Researcher: The target is the regulatory protein RecX from Peptostreptococcus: MAKITAIEFQKKNKDRVNLYLDGQYFMSLYAELIYKFKLEKGQDINIEDLTEVIKNDDFEKAKNKALNSISKAEKSEKRLREKLAGEFAPEIIDKVVEFMKKYSFIDDERYADRIVNNDLNFKKLGKNRIKQNLYSKGISSSDIDRAISNVDRDVELENAIILAKKRMSKLKNEEPRKKRSKIYQHLAYKGFDYNTINSALRRVLDEEDDFLE

The starting nanobody is: EVQLVESGGGVVQPGGSLRLSCAASGFTSNDGRMYWYRQAAGIERELIASIYPGGITLYADSVKGRFTISRDNSENTMYLQMNSLRAEDTGLYYCVKQEVERDDGDFYPIGYHWGQGTLVTVSS

The two are predicted to dock like this:
């Protein structure tokens, strides 16, 4: 048992209060918890009730940190858990992640699909680079495999052809062997596999030799 | 010049006990919470125990009933008594202290200070 000796609003953070037990500063907490738990100056409070107050404040702080984090950029569950892991107990983090999933603030399947769509259709990347980007964002292997399985091979090949043509136009003064090698290295950097690169090179080099054009 | 120095780590058999200490210096107040974190290989840091001003304690479910956090205000030292140790308790154990600023009569938590860690190995 401890006695609540003061409850004082903070001057800088009007939604928070300082709680004093037995004449000593105990913690700062959201003011709404004073009303939720009916905390009053002069009241005796037991450890079970204090524990619940602490847990509720920790949940609200972790939730607000999670919401603020995703307001700046979409995040995977793994990256969100990492953001919270240094400050909050695992069981609090689990509750916050459950909340975030329930209200669709995070969704790793949706996030992976958005990354694939942007990387494939806008950035013109090959599957290997897209896999690397998904991994770097904390997406699970199963979600990566699912998202990559939806990549259309014809779209990927067309991307490689487009990038090969663009690169070739910048290499007009290069000898044919060096031109082929530089285009190959560029496409490999963009994440295309050996077979896709060779198919793109065949298409682009055959078109260059076509006297009808 | 804030410093946290952990000690008491070592090698122990399953079922054994260890007592970790954390000596704190350079703080302007004793108003902040103190914590023990641990980090096993390949795993993110885990908060395992907290102690508040006035002595209230909280524990992660994984250690509840086996570990006891305590604080000696006269020596500015925090302890972690670890009993019934298991192999999964192996890891680097960090002492952490919340810094609380007093400004115009108010208390503001402003950050956390971390020790360098002490290694605990539980093996037969």

Modeller: Every structure and binding outcome here comes from prediction rather than measurement.

Researcher: Numbering sequentially along each chain, what does D106E+P109T do in the binder's CDR3?

Modeller: It gives a poorer predicted binder, so the starting design remains the incumbent. Asp106 lay against target Gln10 and Lys11, hydrogen-bonding to the lysine's backbone, while Pro109 grazed target Tyr25 and Ser28. The variant cannot be placed reliably, and neither change can be blamed alone.

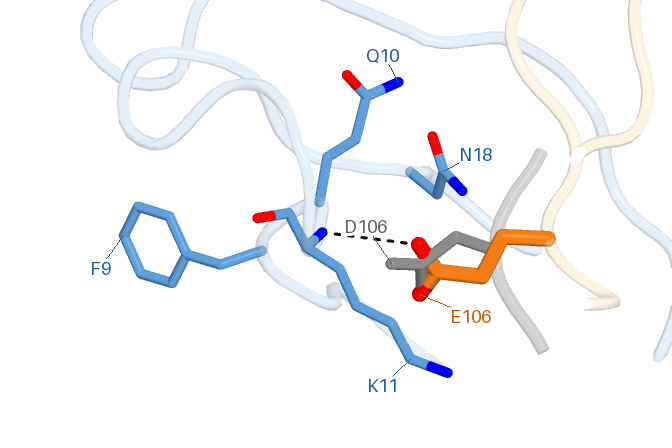
D106E beside target Gln10 and Lys11, with the old side chain gray, the new one orange and target residues blue. Here and below, any dashes link polar atoms that lie close in one sampled model; the text counts only contacts that most of the models share.

Researcher: What about G54L+F107Y, in CDR2 and CDR3?

Modeller: The predicted effect is positive, and this becomes the incumbent. Gly54 hardly reached target Gln24, whereas leucine settles against target Leu21 and Phe26. Tyr107 keeps the ring's packing on target Tyr20 and Tyr25, and its backbone hydrogen-bonds to target Ser28 as well as Gln10. Either the added hydrophobic burial or the new bond could help.

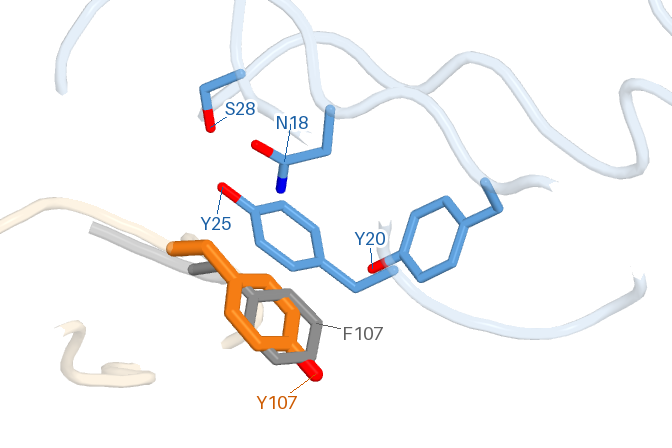
F107Y among target Tyr20, Tyr25 and Ser28.

Researcher: And Y52D, in CDR2?

Modeller: That design is a far poorer predicted binder, with no dependable pose. Tyr52 rested on target Phe26 and Ile54. Aspartate probably fails to cover that hydrophobic surface, and its charge would be costly to bury.

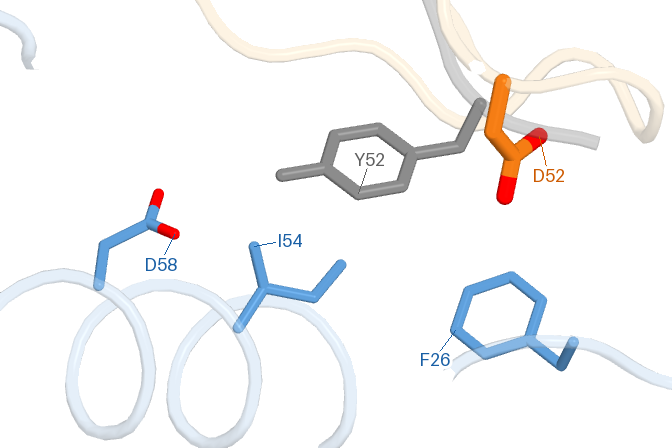
Y52D laid onto the earlier design's pose, near target Phe26, Ile54 and Asp58.

Researcher: How does D103Q+Y107F fare in CDR3?

Modeller: Its predicted effect is negative. Neutral Gln103 gives up the salt bridge to target Lys12. Phe107 retains target Tyr25 but loses Tyr20 and the backbone hydrogen bonds, and binder Asp104 loses its bridge to target Lys11. The loop seems to loosen, through either change or both.

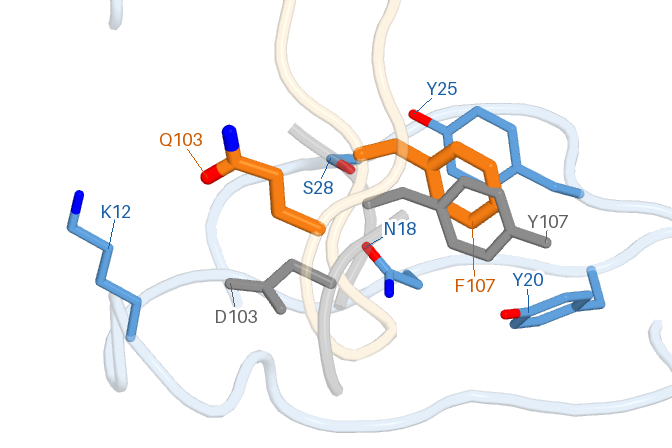
D103Q+Y107F with target Lys12, Tyr20 and Tyr25.

Researcher: What of G105V+Y107W, in the same loop?

Modeller: The predicted effect is strongly negative. Gly105 skimmed target Asn18 and Tyr20, close to where Tyr107 packed. Both replacements add bulk and valine restricts the backbone, so crowding is plausible, but there is no trustworthy pose to confirm it.

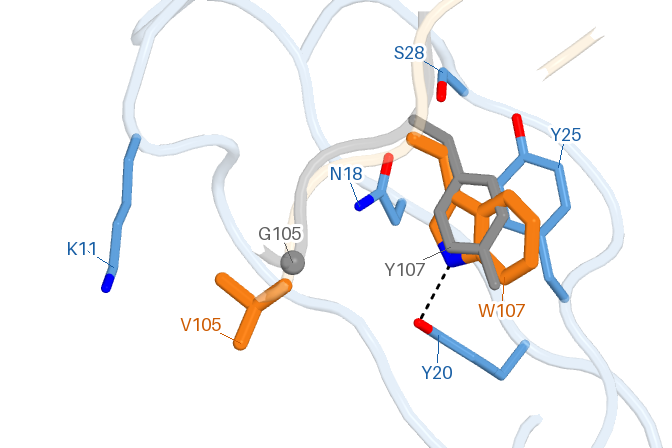
G105V+Y107W near target Asn18, Tyr20 and Tyr25.

Researcher: And L58T+D104Q, spanning CDR2 and CDR3?

Modeller: This is a poorer predicted binder. Leu58 leaned on target Thr51 and Ile54, while the smaller threonine only brushes Ile54. Gln104 keeps its backbone hydrogen bond to target Lys11 but cannot form the salt bridge. Either loss may matter, despite new packing of binder Tyr37 on target Glu87.

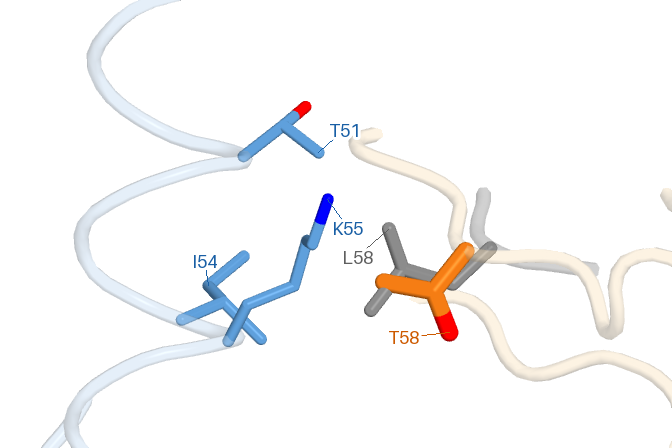
L58T beside target Thr51, Ile54 and Lys55.

Researcher: What happens with R33Y, in CDR1?

Modeller: The predicted effect is negative, and the binder's placement becomes uncertain. Arg33 formed a salt bridge with target Asp58, though it also sat near the like-charged target Lys61. The bridge is apparently worth more than relief from that repulsion.

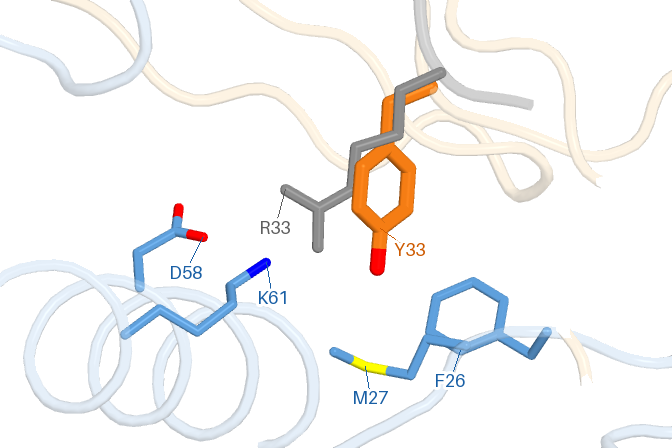
R33Y near target Asp58 and Lys61.

Researcher: How about D106W, in CDR3?

Modeller: It makes a much poorer predicted binder. Aspartate fitted against target Gln10 and Lys11, whereas the tryptophan design finds no convincing pose. The large ring may not fit beside that target loop.

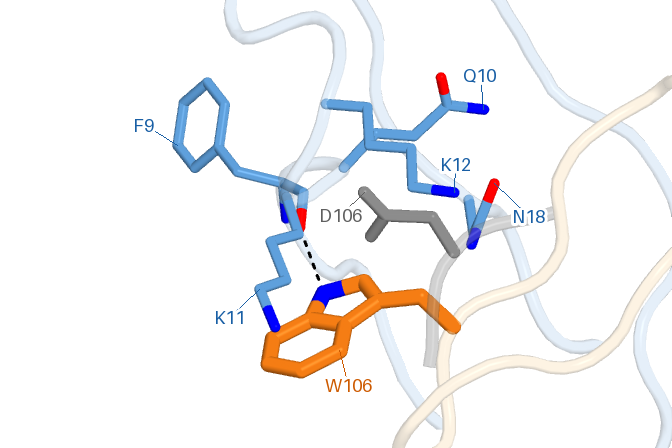
D106W beside target Gln10, Lys11 and Lys12.

Researcher: And I56F, in CDR2?

Modeller: The predicted effect is strongly negative. Ile56 nestled among target Phe26, Ile47 and Leu50. Phenylalanine is also hydrophobic, so size or shape is the likely problem, though its placement is too uncertain to tell.

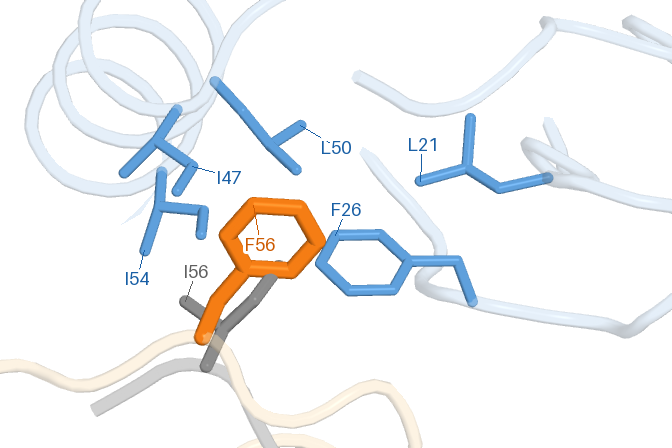
I56F among target Phe26, Ile47 and Leu50.

Researcher: What does V100L do in CDR3?

Modeller: It yields a better predicted binder and is carried forward. Valine scarcely reached target Tyr25, while the longer leucine packs against it. That extra reach seems to outweigh the loss of binder Asp106's packing on target Gln10 and Lys11.

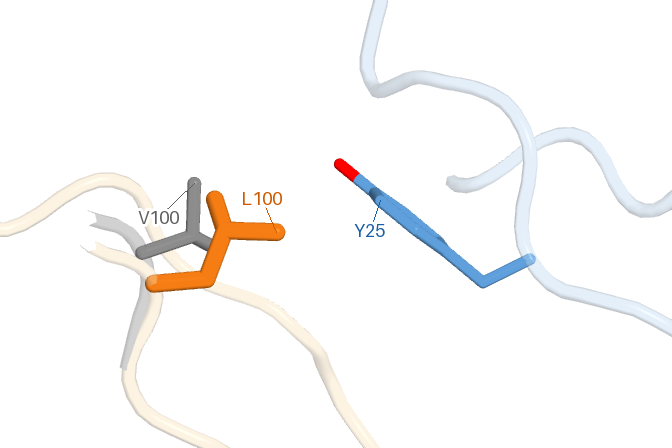
V100L beside target Tyr25.

Researcher: And D31L, in CDR1?

Modeller: The predicted effect is positive, making this the incumbent. Asp31 had no stable contact in the previous incumbent, but leucine lies against target Gln24 and Tyr25, plausibly burying more nonpolar surface. Elsewhere, binder Leu58 meets target Lys55, binder Asp106 bridges to target Lys11, and binder Tyr112 hydrogen-bonds to target Glu87, while binder Pro53 leaves target Phe26.

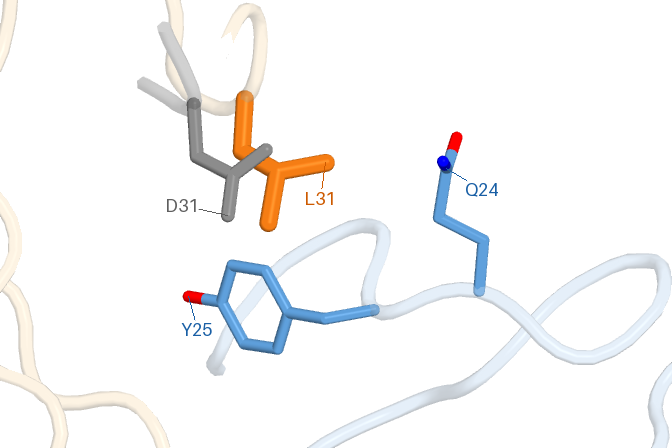
D31L next to target Gln24 and Tyr25.

Researcher: What comes of D103Y+Y108T, in CDR3?

Modeller: The predicted effect is about neutral, so the incumbent stays. Tyr103 drops the salt bridge to target Lys12. Tyr108 packed against target Gln10 and Lys12 and bonded to Lys11's backbone, whereas threonine just grazes Gln10. Binder Asp106 also loses its bridge. The contacts do not explain why these losses cost so little.

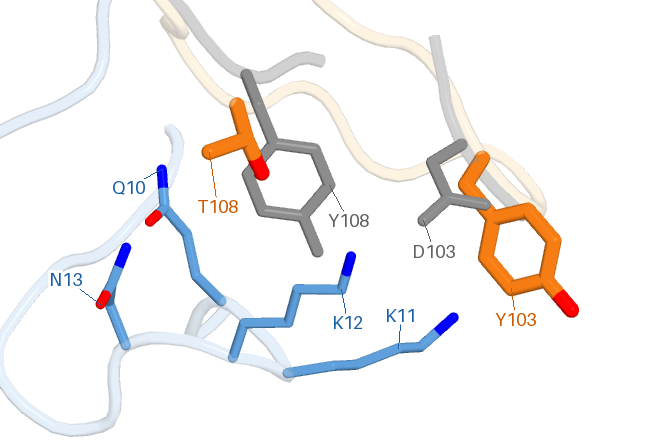
D103Y+Y108T along target Gln10, Lys11 and Lys12.

Researcher: And Y52F+L58R, in CDR2?

Modeller: That is a far poorer predicted binder, which the contacts hardly account for. Phe52 still covers target Phe26 and Ile54. Arg58 keeps leucine's packing on target Ile54 and Lys55 and adds a salt bridge to target Asp58, while binder Glu44 leaves target Ala85. The missing hydroxyl or a partly buried charge could be responsible.

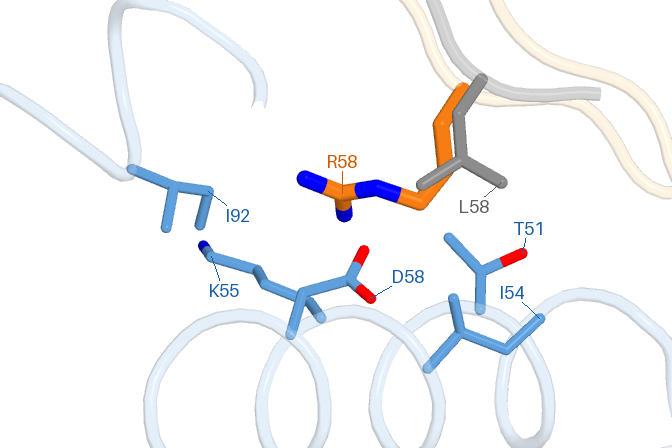
L58R near target Ile54, Lys55 and Asp58.

Researcher: What about Y108I alone, in CDR3?

Modeller: It is about as good a predicted binder, and is not adopted. Isoleucine trades tyrosine's packing and hydrogen bond along target Gln10 to Lys12 for a faint touch on Gln10. Binder Asp106 swaps its salt bridge for packing on that same stretch. The tyrosine appears dispensable.

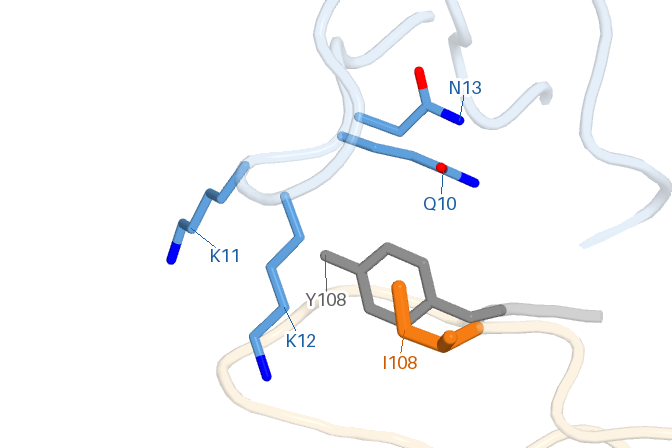
Y108I beside target Gln10, Lys11 and Lys12.

Researcher: How does I56V+D106T fare, in CDR2 and CDR3?

Modeller: The predicted effect is positive, and both changes are kept. Val56 holds target Phe26, Leu50 and Ile54 while releasing Ile47. Thr106 rests on target Gln10, giving up aspartate's bridge to target Lys11 but also its unfavorable closeness to target Glu8. Less repulsion or an easier hydrophobic fit could explain the gain.

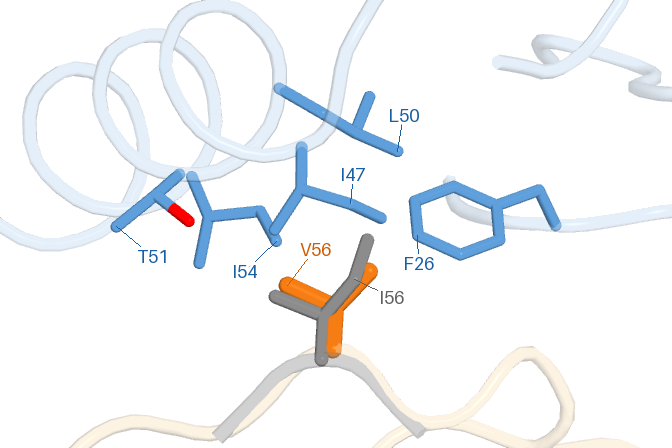
I56V among target Phe26, Ile47, Leu50 and Ile54.

Researcher: And L54I+Y107N, in those same loops?

Modeller: The design is a poorer predicted binder. Binder Ile54 keeps target Phe26 but loses Leu21. Tyr107 packed against target Tyr25 and made a backbone hydrogen bond to target Asn18, whereas asparagine only skims that area. Binder Asp103 and Thr106 also lose their holds on target Lys12 and Gln10, respectively.

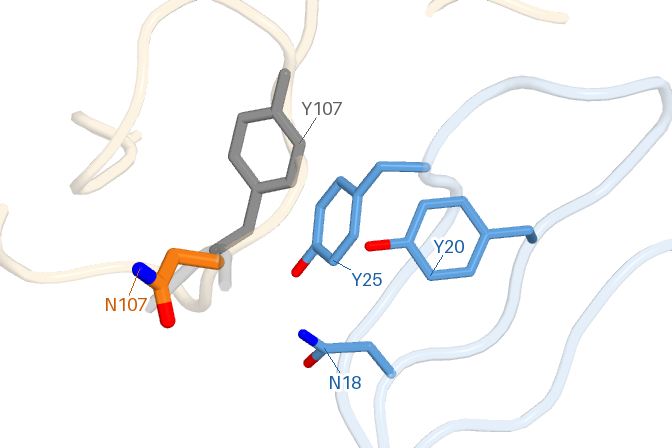
Y107N near target Asn18, Tyr20 and Tyr25.

Researcher: What does L100F do in CDR3?

Modeller: Its predicted effect is negative. Phenylalanine meets target Tyr25 just as leucine did, but binder Leu31 loses target Gln24. The larger ring may disturb its neighbor's packing.

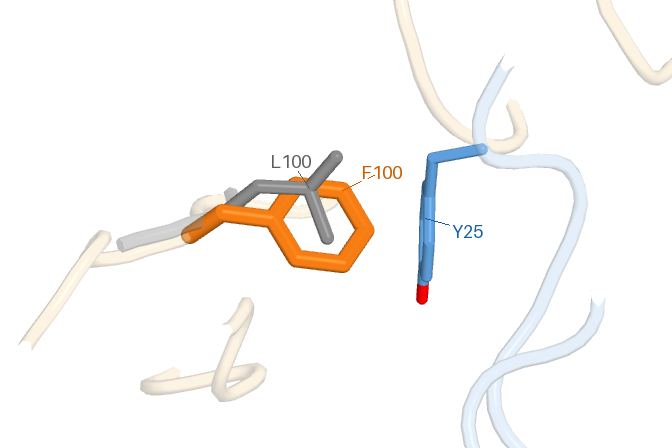
L100F beside target Tyr25.

Researcher: And L54I by itself, in CDR2?

Modeller: The predicted effect is roughly neutral, and the incumbent stands. Isoleucine again holds target Phe26 without Leu21, while binder Glu44 gains packing on target Glu82. This points to Y107N as the likely cause of the earlier pair's decline.

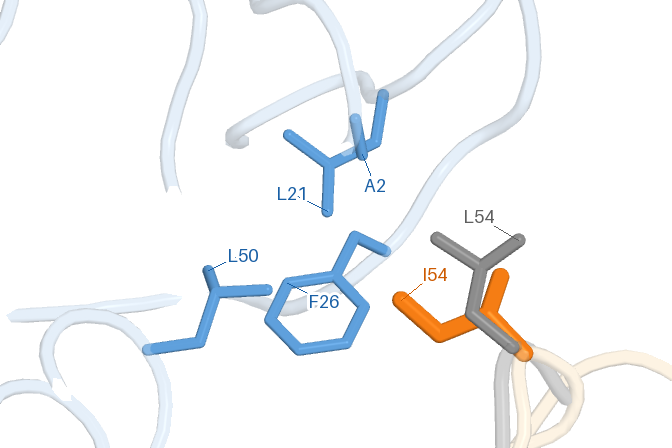
L54I near target Leu21 and Phe26.

Researcher: Which design is best overall?

Modeller: The one carrying D31L+G54L+I56V+V100L+D106T+F107Y. It is a far better predicted binder than the start, with a moderately confident modelled interface: EVQLVESGGGVVQPGGSLRLSCAASGFTSNLGRMYWYRQAAGIERELIASIYPLGVTLYADSVKGRFTISRDNSENTMYLQMNSLRAEDTGLYYCVKQELERDDGTYYPIGYHWGQGTLVTVSS

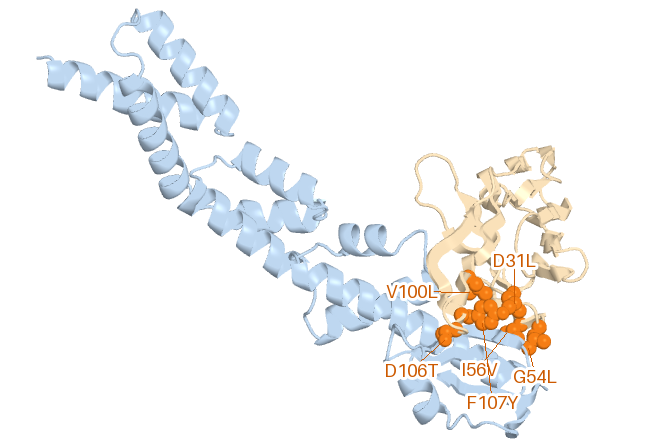
The final complex, with the target pale blue, the binder pale orange and side chains that differ from the start as orange spheres.

Researcher: What does this target want from a binder?

Modeller: The predictions favor well-fitted hydrophobic cover around target Tyr25 and Phe26. For Tyr25, that means leucines at binder positions 31 and 100 and tyrosine at 107. For Phe26 and the nearby target helix, it means binder Tyr52, leucine or isoleucine at 54, a compact branched residue at 56 and probably leucine at 58.

Around that core, they favor binder Arg33 opposite target Asp58, probably binder Asp104 opposite target Lys11, and a small residue such as threonine at 106. Binder positions 103 and 108 seem more tolerant than their contacts suggest.

They disfavor aspartate at 52, aromatic bulk at 56, 100 or 106, and probably asparagine at 107. Tryptophan at 107 and arginine at 58 also look risky, though each appears only alongside another change.